The target is an FeS cluster biogenesis domain-containing protein from Brochothrix.

Target sequence: MNITMSQAVVDSLCVGATTKVITLYYTYESLNSCSCSDAGLFILSCSNAPLAPYDRPLKRSYPPVFTNVFSLTFMEEEMVLTRDSASGRLILSGQSGILSPNVKVLTHN

Starting antibody Fv, with heavy (H:) and light (L:) chains each numbered sequentially: VH: QVQLVQSGAEVKKPGASVKVSCKAFGYKFTGYAIHWVRQAPGQGLEWVGWITLDDEDKRYAQKFQGRVTMTRDTSISTAYMELSRLRSDDTAVYYCARFSDYYVTKLKDYWGQGTMVTVSS VL: DIQMTQSPSSVSASVGDRVTIACQASQSITFYGNWYQQRPGKAPQLLIYKGSQLVSGVPSRFSGSGSGTDFTLTINSLQPEDFATYYCQQTLDDPRTFGGGTKLEIK

Here is the predicted structure of the unmutated complex.
């Protein structure tokens, strides 16, 4: 699986990181959403080191992007992560269309 | 009907600032970003930057970084672009636009009528 | 920044002709290429998004193709109202750069 990320997204996500590792994963756990929802979402983070248990690479040159086995079932072979022109929100797209219209950013220290 | 209406033409001296307004009609203003694009006389289109109207996130092209400020007033559905330390090569028509969103497949773009900013020494 | 190189800079053609305009990105933009029409004295209007998708209401004589770095706009059976300048744009990354434009003049 390949992921293309806009450089603007990488730069804003990885501010202050000396070693950049990106984690992209799908979860049903809402960070700040309604407690009645069972809809999942994609989470994006940047860290200085790999985050366990995210050991599945997505093809990219640098920074490296990792995920887990569960999240792969919601992904496609060719993906793009960019800010949407109309809303300015972070969108994950695949070959079939939009995979997630609202990717959440989680900051790690 | 969706419409973007911009403020009138401006003539400025080098070193001054200009603030262009863009009033939105006919849609949920806070649901969409506003882009700013300029066009010097006889030249092509140049992207200046954008402001998300939900979160107030702002992105500027590097050549304008430090000279441009994009703001909004949601109470009157109006976006603003302010350009400081004007130079003669800032002479252009400045457009505001709500760009197409491939997320919403039937959405079309909407542009303001443009605002001519003339910077003369 | 991603540069968009557009060619030709101008073209003169007759009503009914087929016209092709090319745009090349300095690096892959995947399918994030748009095409705009700008009539004299007017704001631009989107014709094609995602390389090949027609905006609702755009005549079917307009078509787009390409992905990666190479994109084309084709106008089949040119009409008098197609006299305009055409711009490509990449929307993968900021700044959302435009091509230099192609002025289409009808003989």
């Amino acid at each position: 699986m390949n992921i293309t990320m806009s450089q603007a997204v990488v730069d804003s996500l990885c501010v202050g990181a000396t070693t950049k590792v990106i984690t992209l994963y799908y979860t049903y756990e809402s960070l700040n959403s309604c407690s009645c929802s069972d809809a999942g979402l994609f989470i994006l983070s940047c860290s200085n080191a790999p985050l366990a248990p995210y050991d599945r690479p997505l093809k990219r040159s640098y920074p490296p992007v990792f995920t887990n086995v569960f999240s792969l079932t919601f992904m496609e072979e060719e993906m793009v992560l960019t800010r949407d022109s109309a809303s300015g929100r972070l969108i994950l797209s695949g070959q079939s269309g939009i995979l997630s219209p609202n990717v959440k950013v989680l900051t790690h220290n | 009907q969706v419409q973007l209406v911009q403020s009138g033409a401006e003539v400025k001296k080098p070193g001054a600032s200009v603030k262009v307004s863009c009033k939105a009609f006919g849609y949920k203003f806070t649901g969409y970003a506003i882009h700013w694009v300029r066009q010097a006389p006889g030249q092509g289109l140049e992207w200046v930057g954008w402001i998300t109207l939900d979160d107030e996130d702002k992105r500027y092209a590097q050549k304008f970084q430090g000279r441009v400020t994009m703001t909004r007033d949601t109470s009157i559905s109006t976006a603003y672009m302010e350009l400081s330390r004007l130079r003669s090569d800032d002479t252009a028509v400045y457009y505001c636009a709500r760009f197409s969103d491939y997320y919403v497949t039937k959405l079309k773009d909407y542009w303001g009528q443009g605002t001519m900013v003339t910077v003369s020494s | 920044d991603i540069q968009m190189t557009q060619s030709p800079s101008s073209v003169s053609a007759s009503v009914g002709d087929r016209v092709t305009i090319a745009c090349q990105a300095s690096q892959s933009i995947t399918f994030y290429g748009n095409w705009y029409q700008q009539r004299p004295g007017k704001a631009p209007q989107l014709l094609i998004y995602k390389g090949s998708q027609l905006v609702s209401g755009v005549p079917s004589r307009f078509s787009g193709s390409g992905s990666g770095t190479d994109f084309t706009l084709t106008i089949n059976s040119l009409q008098p109202e197609d006299f305009a300048t055409y711009y490509c744009q990449q929307t993968l990354d900021d700044p959302r750069t435009f091509g230099g434009g192609t002025k289409l003049e009808i003989k």

All structures and binding outcomes here are computed predictions, not laboratory measurements.

## Variant 1

Is the binder improved by changing H:alanine 33 to aspartate and H:serine 100 to tryptophan? H:Ala33 shares a backbone hydrogen bond with target Ala86, which H:Ser100 only grazes. (Target residues carry no prefix.)

It appears not: predicted binding is far worse than at the start, with no reliable pose. A charge or a bulky ring may not fit so close to the Ala86 loop.

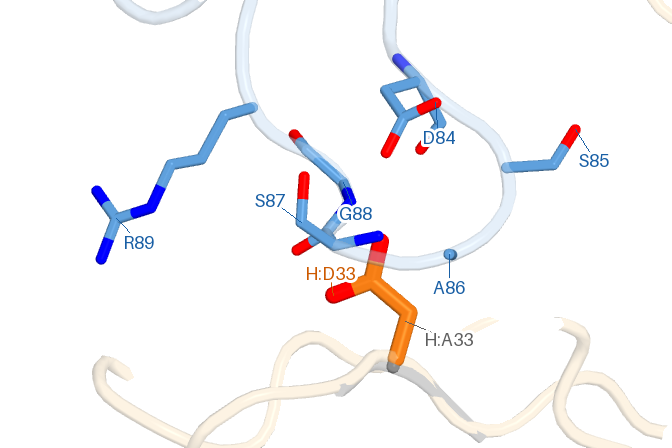
H:alanine 33 to aspartate, overlaid on the earlier pose near Ala86, with the old side chain gray, the new one orange and target residues blue. These views use one predicted model apiece and draw its polar contacts as dashes; the discussion ignores those that don't recur across predictions.

## Variant 2

Is there any benefit from changing L:leucine 92 to methionine and L:aspartate 93 to serine? L:Leu92 rests against Thr4 and makes a backbone hydrogen bond to Thr82. L:Asp93 contacts Ser6 and Gln7 and hydrogen-bonds to the backbone of Gln7 and Ala8.

None is predicted: the pair is a large liability, and its placement is uncertain. Aspartate suits the exposed backbone NH groups where a helix begins, and neutral serine may serve this helix less well.

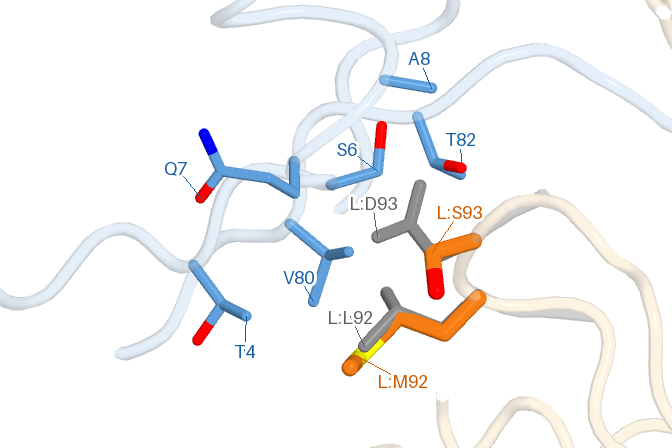
L:leucine 92 to methionine and L:aspartate 93 to serine, overlaid on the earlier pose near Thr4, Gln7 and Thr82.

## Variant 3

What happens to binding strength on changing H:threonine 52 to aspartate, L:tyrosine 32 to phenylalanine and L:arginine 96 to tyrosine? H:Thr52 touches Gly88, while L:Tyr32 lies against Val80 and Thr82 and hydrogen-bonds to Ser93. L:Arg96 hydrogen-bonds to Ser85 and the Arg83 backbone.

Predicted strength falls sharply, and no dependable complex emerges. Losing the arginine's hydrogen bonds is one plausible cause, though the three replacements cannot be separated.

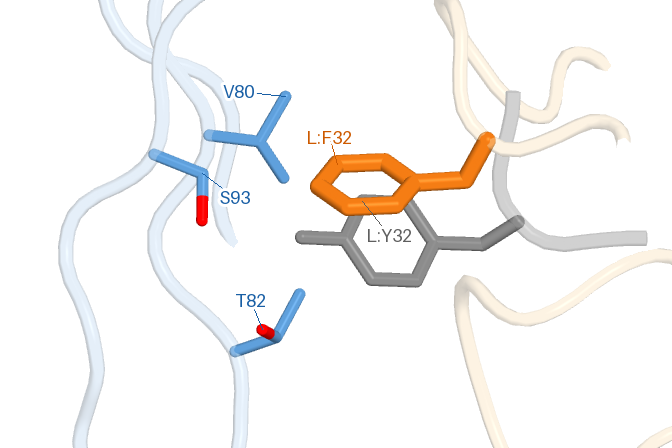
L:tyrosine 32 to phenylalanine, beside Val80, Thr82 and Ser93.

## Variant 4

Does changing H:alanine 33 to methionine and L:leucine 92 to threonine help or hurt? The old residues make backbone hydrogen bonds to Ala86 and Thr82 respectively, and the leucine also touches Thr4.

It hurts badly in the prediction, leaving the pose unresolved. Backbone bonds need a close approach, which methionine, like aspartate earlier, may obstruct at H:33. The threonine could also contribute.

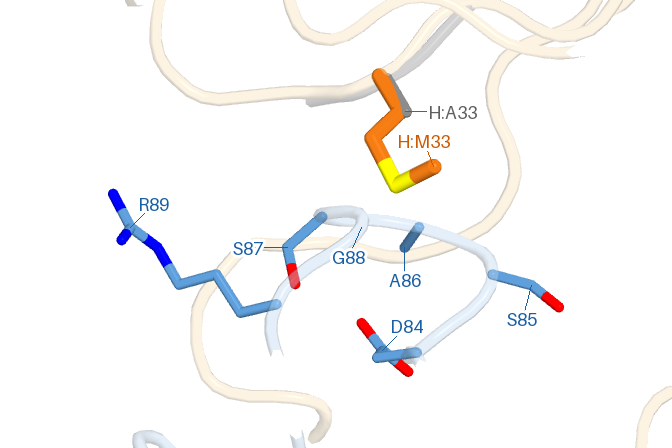
H:alanine 33 to methionine, overlaid on the earlier pose beside Asp84 through Arg89.

## Variant 5

How is the favourability of binding affected by changing H:tyrosine 103 to valine and L:aspartate 93 to phenylalanine? The tyrosine lies against Ile91, Ile98 and Pro101, and the aspartate holds the Gln7 and Ala8 backbone.

Computed favourability goes down steeply, with no trustworthy pose. Valine probably cannot span the hydrophobic patch, and a phenylalanine ring cannot reproduce the carboxylate's hydrogen bonds.

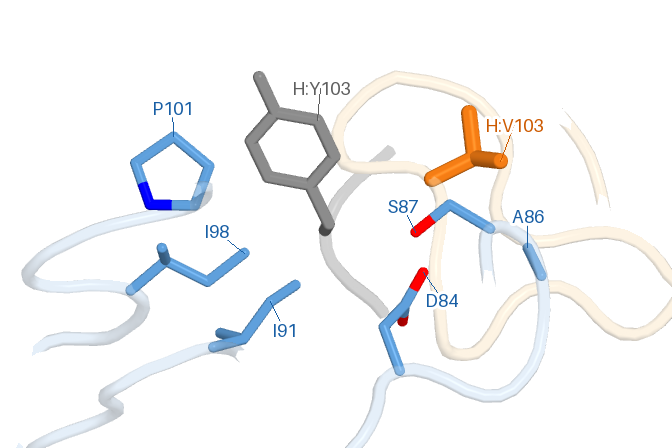
H:tyrosine 103 to valine, overlaid on the earlier pose near Ile91, Ile98 and Pro101.

## Variant 6

Does changing H:threonine 52 to leucine and H:tyrosine 102 to phenylalanine leave affinity intact? H:Thr52 sits against Gly88, and H:Tyr102 just brushes Asp84.

No, predicted affinity drops greatly, and the binder cannot be placed with confidence. These modest contacts explain little, although leucine may be too large beside Gly88.

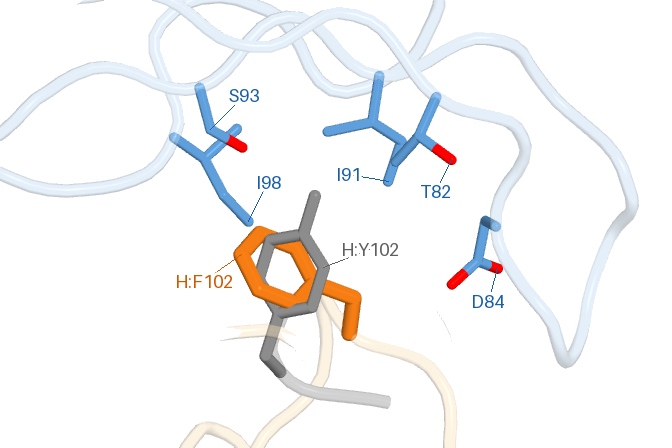
H:tyrosine 102 to phenylalanine, near Asp84, Ile91 and Ile98.

## Variant 7

Is the binder improved by changing H:leucine 53 to asparagine and H:serine 100 to alanine? H:Leu53, in CDR-H2, has no consistent target contact, and H:Ser100, in CDR-H3, only skims Ala86.

It appears so: predicted binding is far better, making this the best design so far. H:Asn53 hydrogen-bonds to the Ser87 backbone, while H:Ala100 still only skims Ala86. The amide, offering a bond that leucine's side chain cannot, may explain the gain, but neither replacement is tested alone. Both carry forward.

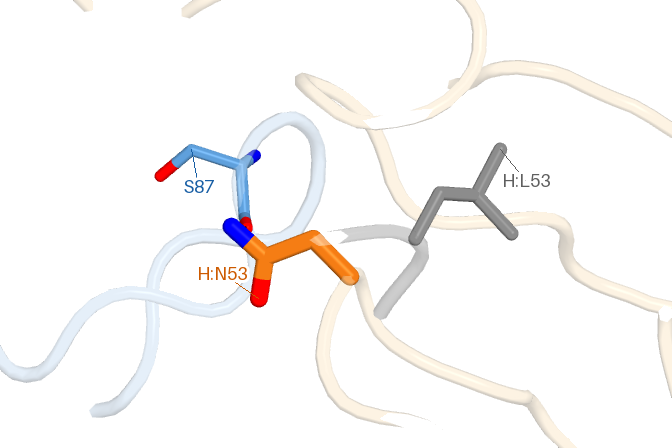
H:leucine 53 to asparagine, beside Ser87.

## Variant 8

Is there any benefit from changing H:aspartate 101 to serine, H:tyrosine 102 to serine and H:lysine 108 to arginine? In the best design so far, H:Asp101 touches Ala86 and sits near the likewise negative Asp84. H:Tyr102 rests on Ile98, and H:Lys108 makes no lasting contact.

Yes, there is a predicted benefit, and all three are kept. H:Ser101 hydrogen-bonds to Asp84, and H:Ser102 adds a backbone hydrogen bond to it, while H:Arg108 remains unengaged. Elsewhere, H:Tyr103 now touches Asp84 and H:Arg59 hydrogen-bonds to Ser12. Trading charge repulsion for hydrogen bonds is a likely part of this joint gain.

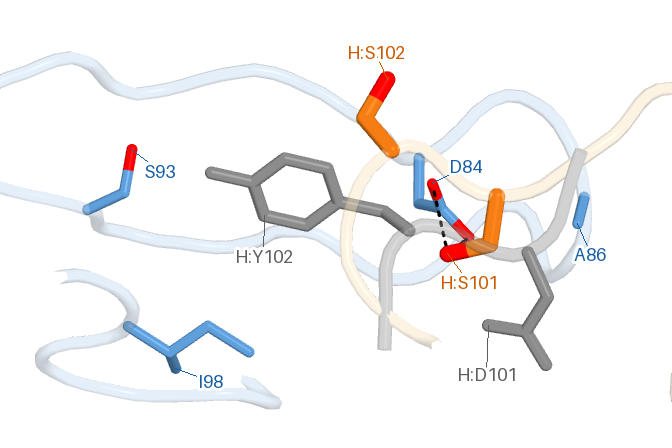
H:aspartate 101 to serine and H:tyrosine 102 to serine, near Asp84, Ala86 and Ile98.

## Variant 9

What is the impact on binding strength of changing H:tyrosine 103 to glutamine and L:aspartate 93 to histidine? The tyrosine covers Asp84, Ile91 and Ile98. The aspartate now hydrogen-bonds to Ser6 as well as the helix backbone.

Modelled strength decreases greatly against the best design so far, with no settled pose. As in variant 5, the same ring and carboxylate disappear together, and either loss could be responsible.

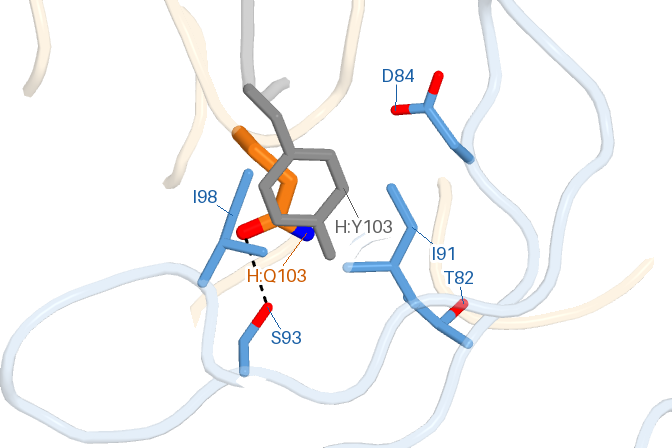
H:tyrosine 103 to glutamine, near Asp84, Ile91 and Ile98.

## Variant 10

Does it help or hurt to change L:threonine 91 to histidine, L:aspartate 93 to histidine and L:arginine 96 to tryptophan? L:Thr91 lightly touches Thr82, Arg83 and Ser85. L:Asp93 hydrogen-bonds to Ser6, Gln7 and Ala8, and L:Arg96 to Arg83 and Ser85.

It is predicted to hurt severely, and the complex is poorly defined. Three rings may crowd CDR-L3 while stripping its polar links to two parts of the target.

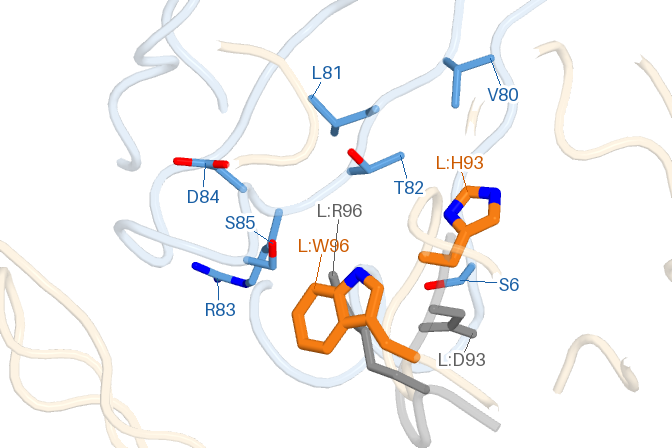
L:aspartate 93 to histidine and L:arginine 96 to tryptophan, near Ser6, Arg83 and Ser85.

## Variant 11

How does the favourability of binding respond to changing L:leucine 92 to isoleucine and L:aspartate 93 to tyrosine? The leucine contacts Thr4 and Thr82, and the aspartate engages Ser6 through Ala8.

It goes far down in the prediction. L:Ile92 keeps the backbone bond to Thr82 but leans on Val80 instead of Thr4. L:Tyr93 touches Ser6 without any of the aspartate's hydrogen bonds, plausibly the main cost. H:Arg59 also loses Ser12, and L:Tyr32 loses Val80.

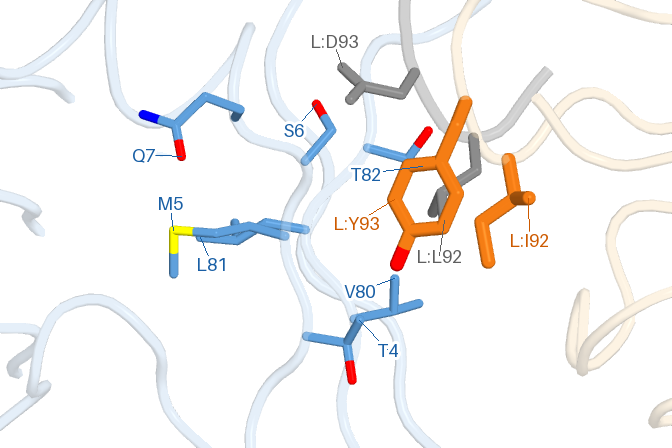
L:leucine 92 to isoleucine and L:aspartate 93 to tyrosine, near Thr4, Ser6, Val80 and Thr82.

## Variant 12

Is affinity left intact by changing H:serine 102 to asparagine and L:tyrosine 32 to leucine? The serine makes a backbone hydrogen bond to Asp84. The tyrosine, in CDR-L1, rests on Val80 and Thr82 and hydrogen-bonds to Ser93.

Predicted affinity actually increases, and both replacements join the best design so far. H:Asn102 keeps the Asp84 bond and adds one to Ser85. L:Leu32 only grazes Val80 and Thr82, while H:Tyr103 gains contact with Ser93. Asparagine's longer polar reach may outweigh the lost tyrosine contacts, though the two effects are not isolated.

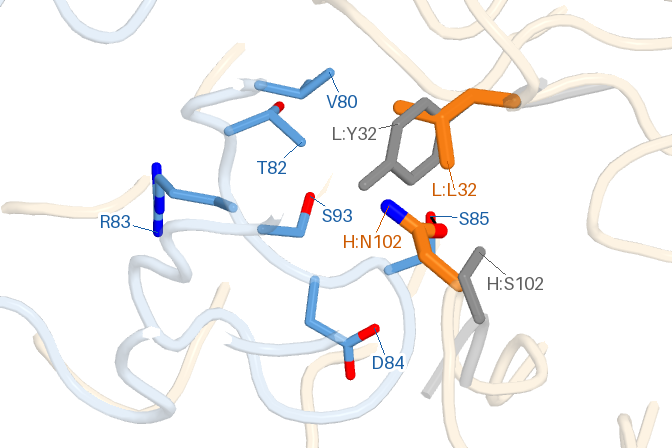
H:serine 102 to asparagine and L:tyrosine 32 to leucine, near Val80, Asp84, Ser85 and Ser93.

## Variant 13

What happens to binding strength on changing H:tryptophan 50 to leucine, L:phenylalanine 31 to asparagine and L:threonine 91 to leucine? H:Trp50 spans Arg83, Asp84, Ser85 and Gly88. L:Phe31 brushes Val80 and Ser93, and L:Thr91 brushes Thr82 and Ser85.

Computed strength decreases sharply, without a credible pose. Leucine probably cannot replace the broad tryptophan surface, although the light-chain replacements may add to the loss.

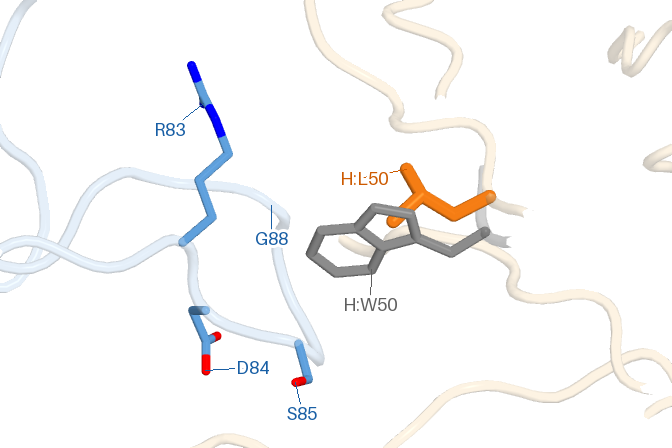
H:tryptophan 50 to leucine, beside Arg83, Asp84, Ser85 and Gly88.

## Variant 14

Is the binder improved by changing H:phenylalanine 99 to tryptophan and L:aspartate 93 to tyrosine? H:Phe99 presses on Ser85, and L:Asp93 hydrogen-bonds to Ser6 and the helix backbone.

It appears not: predicted binding is far worse. H:Trp99 still meets Ser85, but L:Tyr93 merely rests on Ser6. H:His35 loses its packing against Ser85 and L:Asp94 against Ala8, while L:Phe31 settles against Val80 and Gly94. As in variant 11, the missing aspartate bonds are a likely cause.

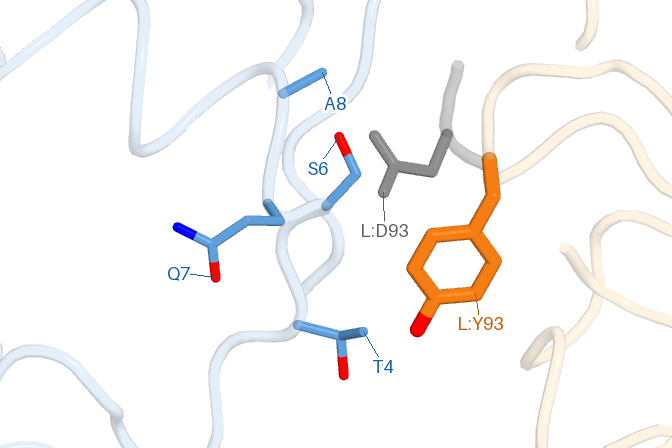
L:aspartate 93 to tyrosine, near Thr4, Ser6, Gln7 and Ala8.

## Variant 15

Is there any benefit from changing H:tryptophan 50 to glutamate and H:serine 101 to arginine? The tryptophan covers Arg83 through Ser85 and Gly88, and the serine hydrogen-bonds to Asp84.

None: the pair is a large predicted liability, with no reliable placement. The new charges look complementary to Arg83 and Asp84, but lost ring packing or crowding by arginine may outweigh any attraction.

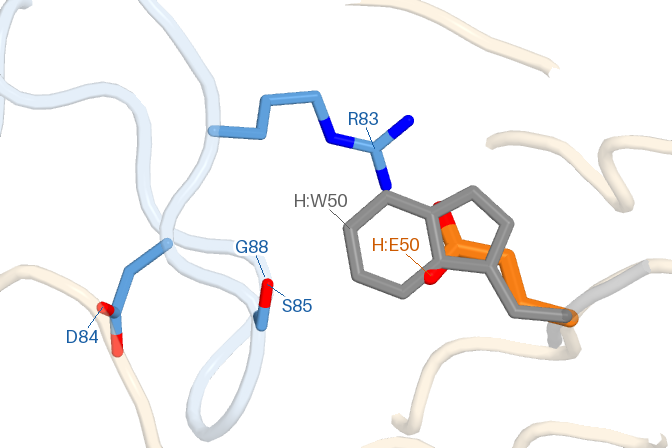
H:tryptophan 50 to glutamate, overlaid on the earlier pose near Arg83, Asp84, Ser85 and Gly88.

## What the predictions favour

Variant 12 is the best overall, with a confidently modelled interface and far better predicted binding than the start. It carries H:Asn53, H:Ala100, H:Ser101, H:Asn102, H:Arg108 and L:Leu32.

Its sequence: VH: QVQLVQSGAEVKKPGASVKVSCKAFGYKFTGYAIHWVRQAPGQGLEWVGWITNDDEDKRYAQKFQGRVTMTRDTSISTAYMELSRLRSDDTAVYYCARFASNYVTKLRDYWGQGTMVTVSS VL: DIQMTQSPSSVSASVGDRVTIACQASQSITFLGNWYQQRPGKAPQLLIYKGSQLVSGVPSRFSGSGSGTDFTLTINSLQPEDFATYYCQQTLDDPRTFGGGTKLEIK

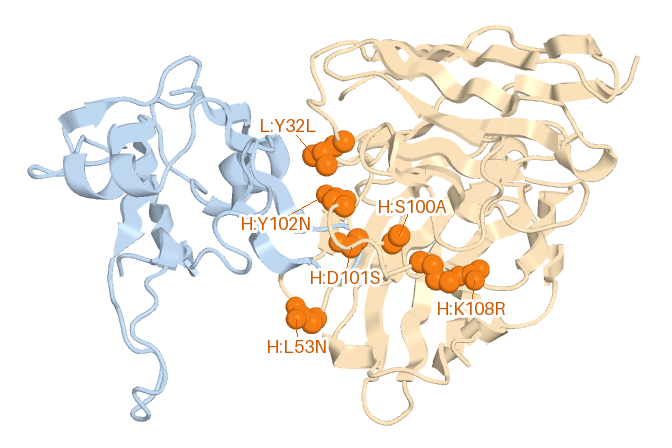
The whole final complex, with the target pale blue, the binder pale orange and side chains that differ from the start as orange spheres.

The predictions favour a binder that surrounds the target's strand and loop from Arg83 to Gly88. Aromatic H:Trp50, H:Phe99 and H:Tyr32 supply packing, and small H:Ala33 meets the Ala86 backbone. H:His35 and L:Arg96 hydrogen-bond to Ser85, while Arg83 takes a hydrogen bond from H:Thr52 and a salt bridge from H:Asp57. Near Asp84 and Ser85, compact, neutral, polar residues are favoured at H:101 and H:102. Asparagine at H:53 with alanine at H:100 is also favoured, though the Ser87 bond is not a steady feature of the final interface.

On the flanks, the predictions favour a carboxylate at L:93 for the start of the helix, leucine at L:92 against Thr4, and an aromatic ring at H:103 over Ile91 and Ile98. L:32 can do without its ring, at least alongside H:Asn102.

The changes to avoid, all inferred from combined replacements, are placing negative charge beside Asp84, enlarging H:Ala33, removing the rings of H:Trp50 or H:Tyr103, and giving up the hydrogen bonds of L:Asp93 or L:Arg96.